# Design review: a minibinder for a Novosphingobium ASCH domain protein

The binder covers a surface of this ASCH domain-containing protein made largely of loops, with neighbouring stretches of helix and strand. Charged side chains lie there among aromatic and aliphatic ones. Every structure and outcome described here comes from prediction, and none from experiment.

Target sequence: MKALTVHQPFASLIMAGAKPYEFRSWRPHAAMIGQRVVIHASSRKISKPLAADLFVAVRDQALSSIVTATLDPAKALPVLARAWEPAGEPLPLSAGLGTVIIGQPIPAQEVADAPGLPLAEGEQDLWAWPMLDVQRWTQPAPESGAQRFWHWTRS

Starting design: MSRIEEKVEEAREVYRELKREFEEARRRYRRNPNSPATSEETRRVERRLEEFLDYLEELLEGAAHNPASAREIEKMLAFAEYYLELLS

Backbone model:
């Protein structure tokens, strides 16, 4: 099974069912479409300023980015609160969190058309990867990550 | 002007330059997505963003006693982290 490394809080947003699309500047190879992959949280330290900006934007519905405009607020806010001001266990780093099925990628412009959101210059060439059939593990599986798709050797 | 305020002003200029470079790199990628030159340019901007984020985090630690400077650094961090996510 392959894994995809994602920075927090976005990895946990996917696993909570709050983030229906992963946005990348590249498309998965055709053989990966419809395949189950591990979502792996990177080792990168969680940015509290970013988590705060995302939380406020979603809470107040001041949605100016393709990422915040596509989040499910009810599912996203608890994850973002843990990322910004953890009261309990922090979001996991350097670990597999669960699995998803990768859907057919579509241009980010097509996702943005429904809400009428103008894409920023840096967003216009993105692909939206549907994150389907989310299966979160009860315990994160510690593992270091790699770029792009990499081979997941743990069970 | 204090030392931290001078560093924040310098950081704002670096941020504006990096944002322009990022936007230009993405625009060139859209025109020529299969070009090795545009791929290398994107990777170079990514490395510069990562280095700048590390600098901003260090600068934020030094701004503990200047709330206005800390807020400006936090705004730049949030934007730079978002752009880094777009490159991943």
């Amino acid at each position: 099974m392959k894994a995809l490394t994602v920075h927090q809080p976005f990895a946990s947003l996917i696993m909570a069912g709050a983030k229906p699309y992963e946005f990348r500047s590249w498309r998965p190879h055709a053989a990966m479409i419809g395949q189950r992959v591990v979502i792996h949280a990177s080792s990168r330290k969680i940015s509290k300023p970013l988590a705060a900006d995302l939380f406020v934007a979603v809470r107040d519905q001041a949605l100016s980015s393709i990422v915040t405009a596509t989040l499910d607020p009810a599912k996203a806010l608890p994850v973002l609160a843990r990322a910004w001001e953890p009261a309990g266990e922090p979001l996991p780093l350097s670990a597999g969190l669960g699995t998803v099925i990768i859907g057919q990628p579509i241009p980010a412009q097509e996702v943005a058309d429904a809400p009428g959101l103008p894409l920023a210059e840096g967003e216009q060439d993105l692909w939206a990867w549907p994150m389907l059939d989310v299966q979160r593990w009860t315990q994160p599986a510690p593992e270091s990550g790699a770029q792009r798709f990499w081979h997941w050797t743990r069970s | 002007m204090s030392r931290i305020e001078e560093k924040v002003e310098e950081a704002r200029e670096v941020y504006r330059e990096l944002k322009r470079e990022f936007e230009e790199a993405r625009r060139r990628y859209r025109r020529n997505p299969n070009s090795p030159a545009t791929s290398e340019e994107t990777r170079r901007v990514e490395r510069r963003l990562e280095e700048f984020l590390d600098y901003l985090e260090e600068l934020l630690e030094g701004a503990a006693h200047n709330p206005a400077s800390a807020r400006e650094i936090e705004k730049m961090l949030a934007f730079a982290e978002y752009y880094l996510e777009l490159l991943s």

The 88-residue binder meets the target mainly through helices 1 and 3. Each candidate adds one mutation to the incumbent, the best design so far, and is compared with it.

## R43Q

Binder R43, in helix 2, has no lasting contact with the target. Swapped into the incumbent, R43Q leaves predicted binding about the same. The glutamine only grazes target Q147, probably too lightly to matter, and is not kept.

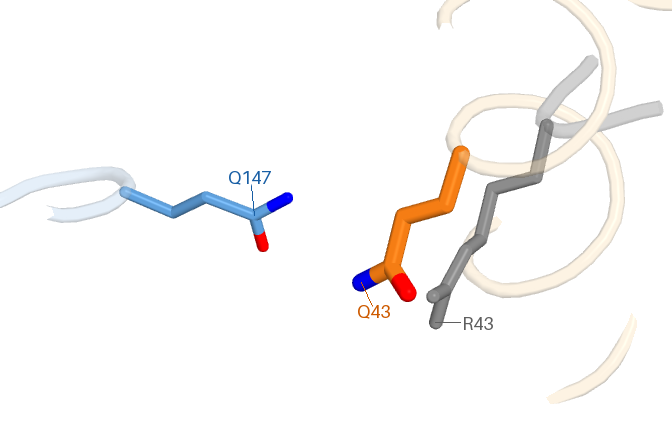
R43Q near target Q147, with the old side chain gray, the new one orange and target residues blue. Dashes in these pictures mark polar contacts in a single prediction; the discussion ignores those that don't recur across predictions.

## Y82K

Binder Y82, in helix 3, rests against target S65, V67 and E123 and hydrogen-bonds to E123. The Y82K mutation seems to hurt predicted binding, and is dropped. No reliable pose emerges. Lysine could in principle pair with E123, but presumably cannot replace the ring's broad packing surface.

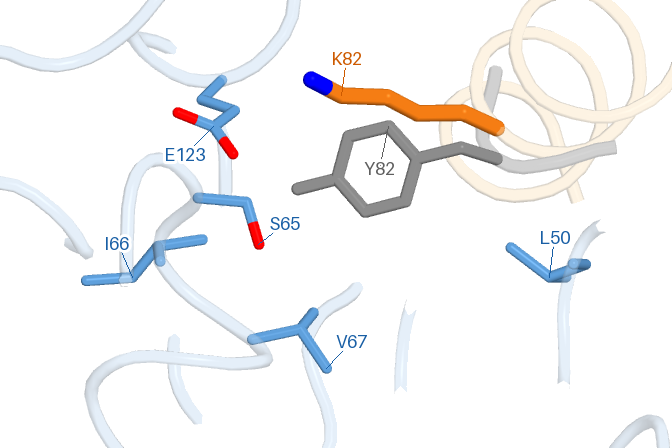
Y82K laid onto the earlier design's pose, with target L50, S65, I66, V67 and E123.

## E74L

Binder E74, in helix 3, lies against target P49. With E74L, the binder is predicted to bind less tightly, so glutamate stays. Leucine might seem a natural partner for proline, but the pose becomes uncertain, and the contacts do not say why.

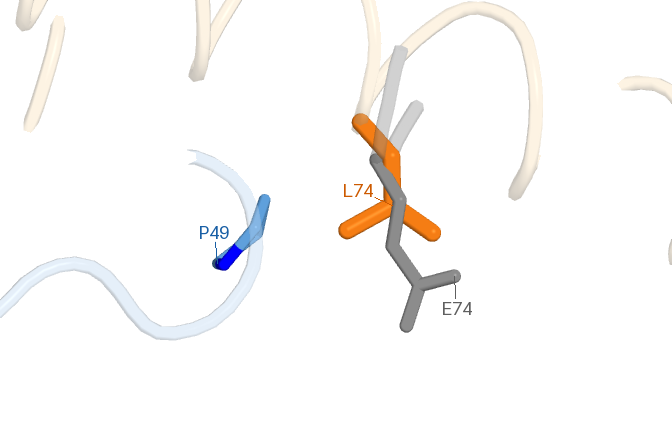
E74L beside target P49.

## Y82L

This candidate puts leucine in place of the tyrosine that touches target S65, V67 and E123. Y82L impairs predicted binding and is discarded. Again the binder cannot be placed with confidence, suggesting that hydrophobicity alone does not replace the ring and its hydroxyl.

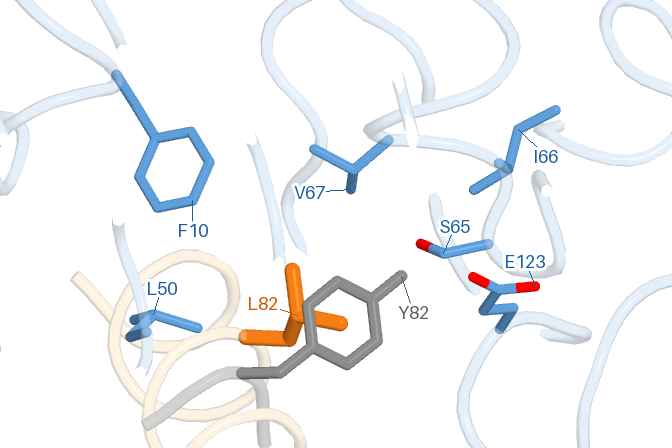
Y82L with target F10, L50, S65, I66, V67 and E123.

## R27Y

Binder R27, in helix 1, forms a salt bridge with target E121. The R27Y mutation seems to do little to predicted binding, and is not adopted. The tyrosine finds no stable partner, and binder F22 leaves target G122. However, binder Y29 gains a hydrogen bond to target R148 and binder R30 a salt bridge with target D125, which may offset the losses.

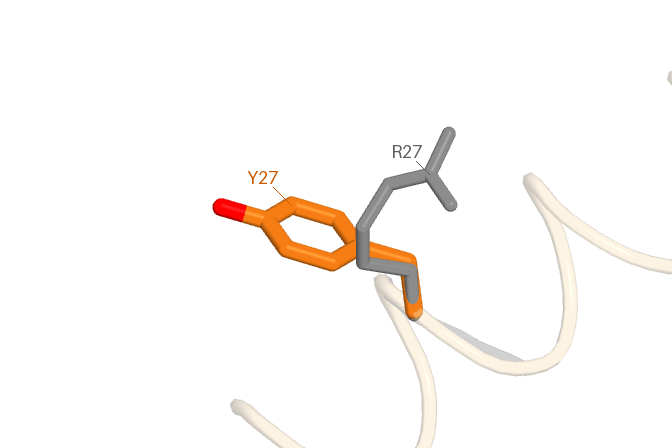
R27Y with the old binder laid onto the new pose and no target residue close enough to draw.

## E46I

Binder E46, in helix 2, makes no steady contact with the target. With E46I, the binder is predicted to bind far more tightly, and this candidate becomes the incumbent. The isoleucine also stays off the target, but helix 3 gains contacts: Y83 with target G122, L86 with target F23, and E85 with the backbone of target H7. The effect is probably indirect, perhaps through better packing of the binder's own helices.

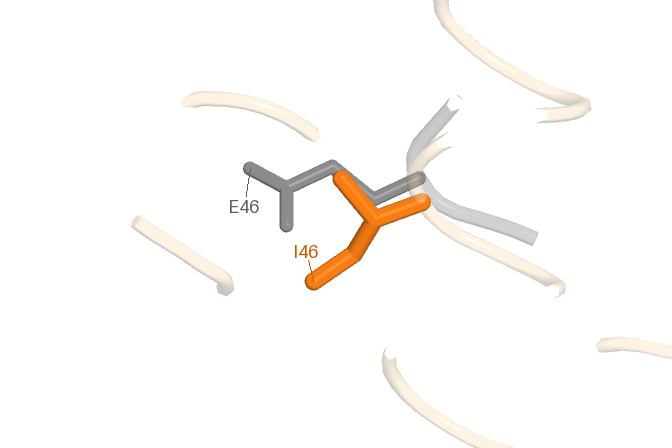
E46I, with no target residue close enough to draw.

## Y82L

Leucine at 82 is now tried alongside I46, with the tyrosine still contacting target S65, V67 and E123. Swapped into this incumbent, Y82L severely impairs predicted binding and is rejected. As before, there is no dependable pose, so I46 does not appear to make the tyrosine dispensable.

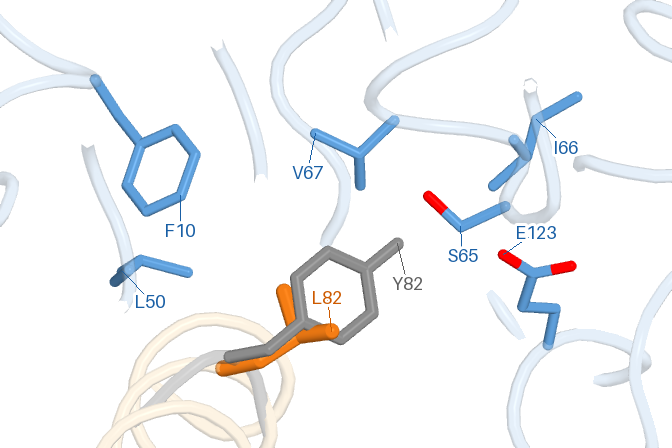
Y82L among target F10, L50, S65, I66, V67 and E123.

## E23T

Binder E23, in helix 1, leans on target E121. The E23T mutation seems to hurt predicted binding badly, and is dropped. The pose is uncertain. Removing an acid beside another acid might be expected to help, so charge is a poor explanation; the short, β-branched threonine may instead lose packing or weaken the helix.

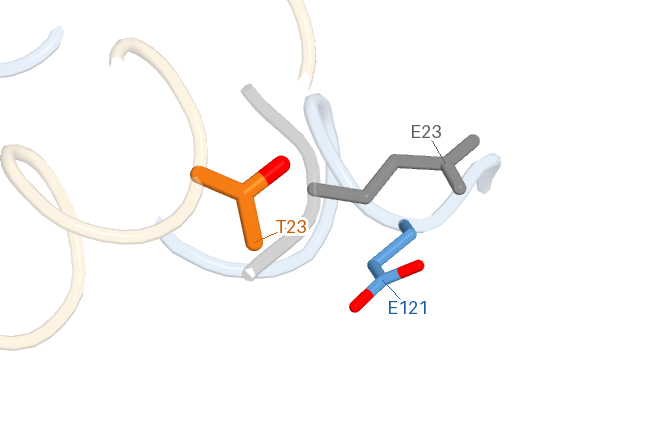
E23T beside target E121.

## E85H

Binder E85, in helix 3, packs against target H7 and F10 and hydrogen-bonds to the H7 backbone, while lying near the like charge of target E22. With E85H, the binder is predicted to bind much more tightly, making this the new incumbent. Histidine nestles against target V6, H7 and F10 and hydrogen-bonds to E22, plausibly turning a repulsion into an attraction. Helix 1 also rearranges its contacts: binder K19 gains a salt bridge with target E121, and binder R26 trades its bridge with target D125 for a hydrogen bond to the G122 backbone.

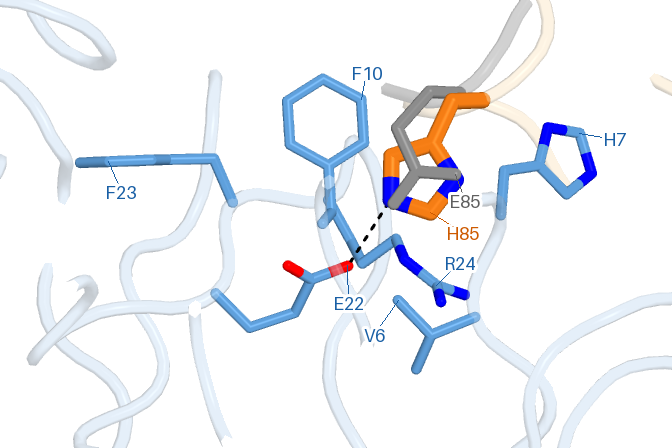
E85H with target V6, H7, F10, E22, F23 and R24.

## E81A

Binder E81, in helix 3, touches target R44, S47 and L50 and forms a salt bridge with R44. Swapped into the incumbent, E81A sharply impairs predicted binding and is discarded. Alanine reaches only L50, the pose shifts, and binder K19 loses target E121. Binder E21 pairs with target R44 instead, but this apparently cannot replace the anchoring that E81 provides.

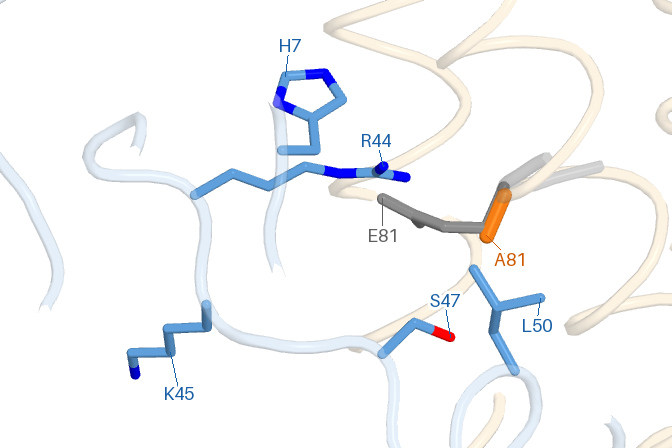
E81A with target H7, R44, K45, S47 and L50.

## F22T

Binder F22, in helix 1, sits on target G122. The F22T mutation seems to do considerable harm to predicted binding, and is not kept. Threonine holds no lasting contact, and the binder shifts, bringing helix 2 against target S25 and D125. Glycine leaves the backbone exposed for a flat ring to cover, which threonine is probably too small to do.

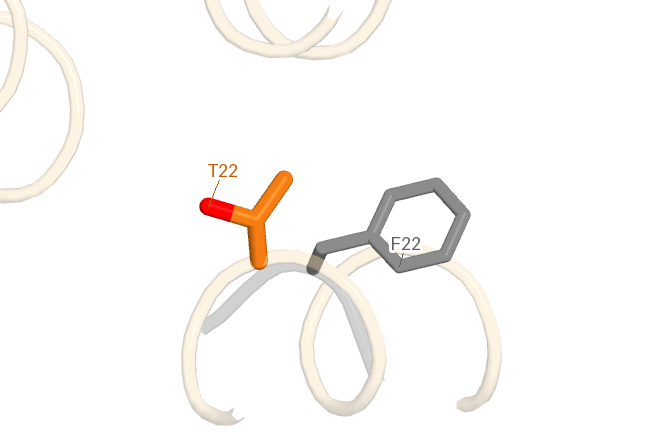
F22T with the old binder laid onto the new pose and no target residue close enough to draw.

## R26Q

Binder R26, in helix 1, contacts target S25, G122 and L126 and hydrogen-bonds to the backbone of G122 and Q124. With R26Q, the binder is predicted to bind more tightly, and the mutation is carried forward. Glutamine gives up those hydrogen bonds and rests on target S25 and D125, while binder Y82 regains its packing and hydrogen bond with target E123. The smaller side chain may let this target loop settle against the tyrosine.

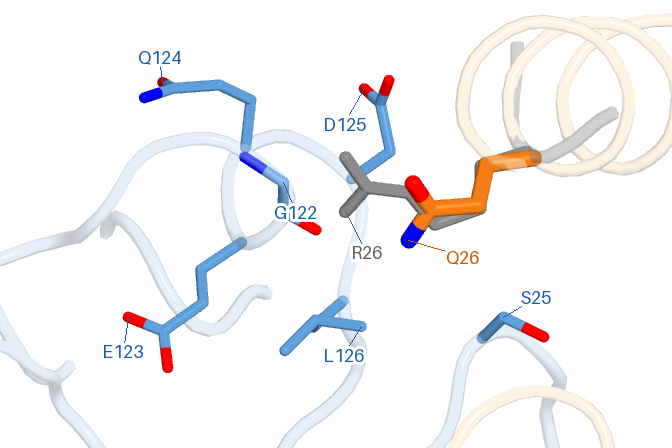
R26Q with target S25 and the stretch from G122 to L126.

## E57G

Binder E57, in helix 2, just brushes target K45. Swapped into the incumbent, E57G makes little difference to predicted binding and is not adopted. Glycine has no steady target contact, suggesting that the glutamate's brush with K45 contributes little.

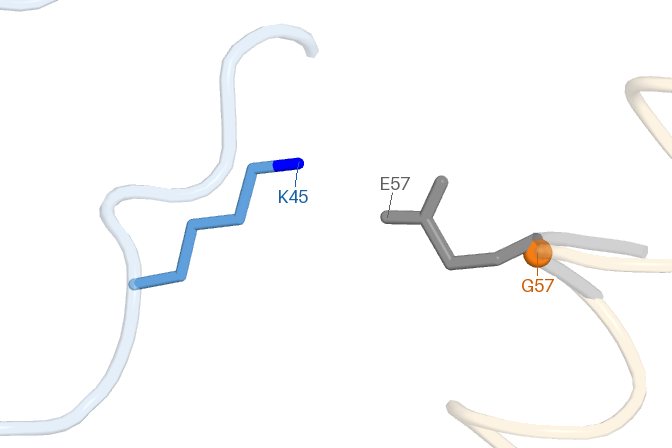
E57G near target K45.

## Y29I

Binder Y29, in helix 1, packs against target W26 and hydrogen-bonds to the backbone of target R27. The Y29I mutation seems to hurt predicted binding greatly, and is rejected. Isoleucine keeps neither contact, and the pose moves, pulling binder K19 and F22 off target E121 and G122. The tyrosine's reach and hydroxyl likely help hold helix 1 in place.

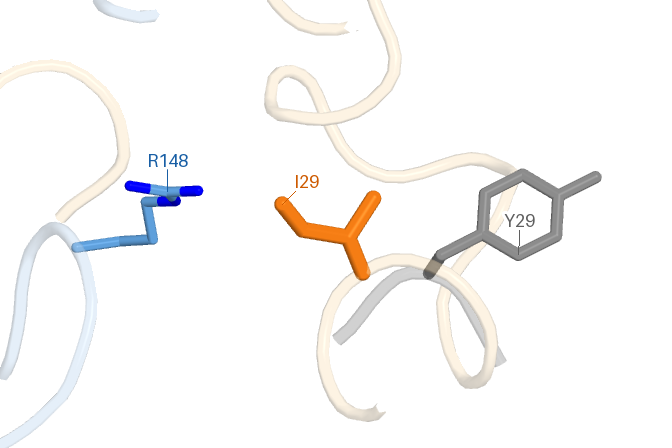
Y29I near target R148, with the old binder laid onto the new pose.

## A78M

Binder A78, in helix 3, fits against target P49 and L50. With A78M, the binder is predicted to bind far less tightly, so alanine stays. Methionine touches target L50 and D53 but loses P49, and binder Q26 loses target S25. The extra bulk probably prevents helix 3 from seating closely.

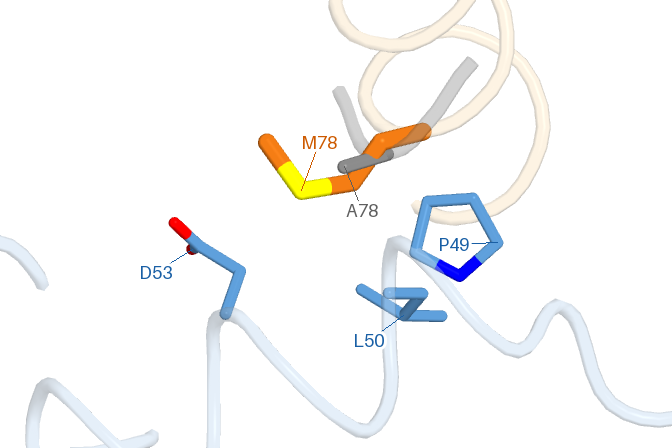
A78M with target P49, L50 and D53.

## R30N

Binder R30, in helix 1, forms a salt bridge with target D125. Swapped into the incumbent, R30N leaves predicted binding roughly unchanged and is not kept. Asparagine hydrogen-bonds to target W127 and the D125 backbone, perhaps an even trade for the bridge.

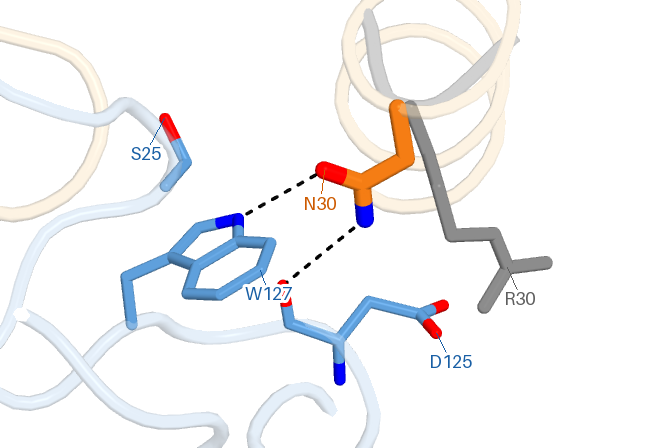
R30N with target S25, D125 and W127.

## The final design

The best design carries E46I, E85H and R26Q. It is predicted to bind far better than the start, with a confidently modelled interface.

Final sequence: MSRIEEKVEEAREVYRELKREFEEAQRRYRRNPNSPATSEETRRVIRRLEEFLDYLEELLEGAAHNPASAREIEKMLAFAEYYLHLLS

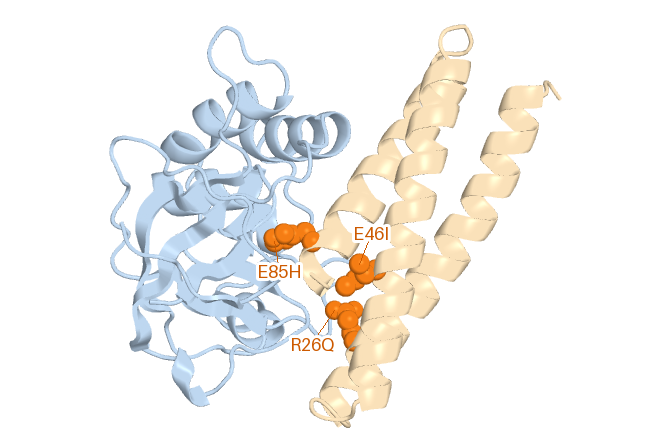
The final complex, with the target pale blue, the binder pale orange and the side chains that differ from the start as orange spheres.

## What this target wants from a binder

On binder helix 3, the predictions favor histidine at 85 beside target F10 and E22, tyrosine at 82 against target V67 and E123, and glutamate at 81 paired with target R44. Position 78 appears to need a small side chain against target P49 and L50, and 74 does better as glutamate than leucine.

On helix 1, they favor aromatic rings at 22, over target G122, and at 29, against target W26. Glutamine is preferred to arginine at 26, and glutamate to threonine at 23. Away from the interface, isoleucine is favored over glutamate at 46. Positions 27, 30, 43 and 57 tolerate the substitutions tried, without clear gain.

The predictions argue against replacing the rings at 22, 29 and 82 with non-aromatic side chains, trimming E81, adding bulk at 78, or placing an acid next to target E22.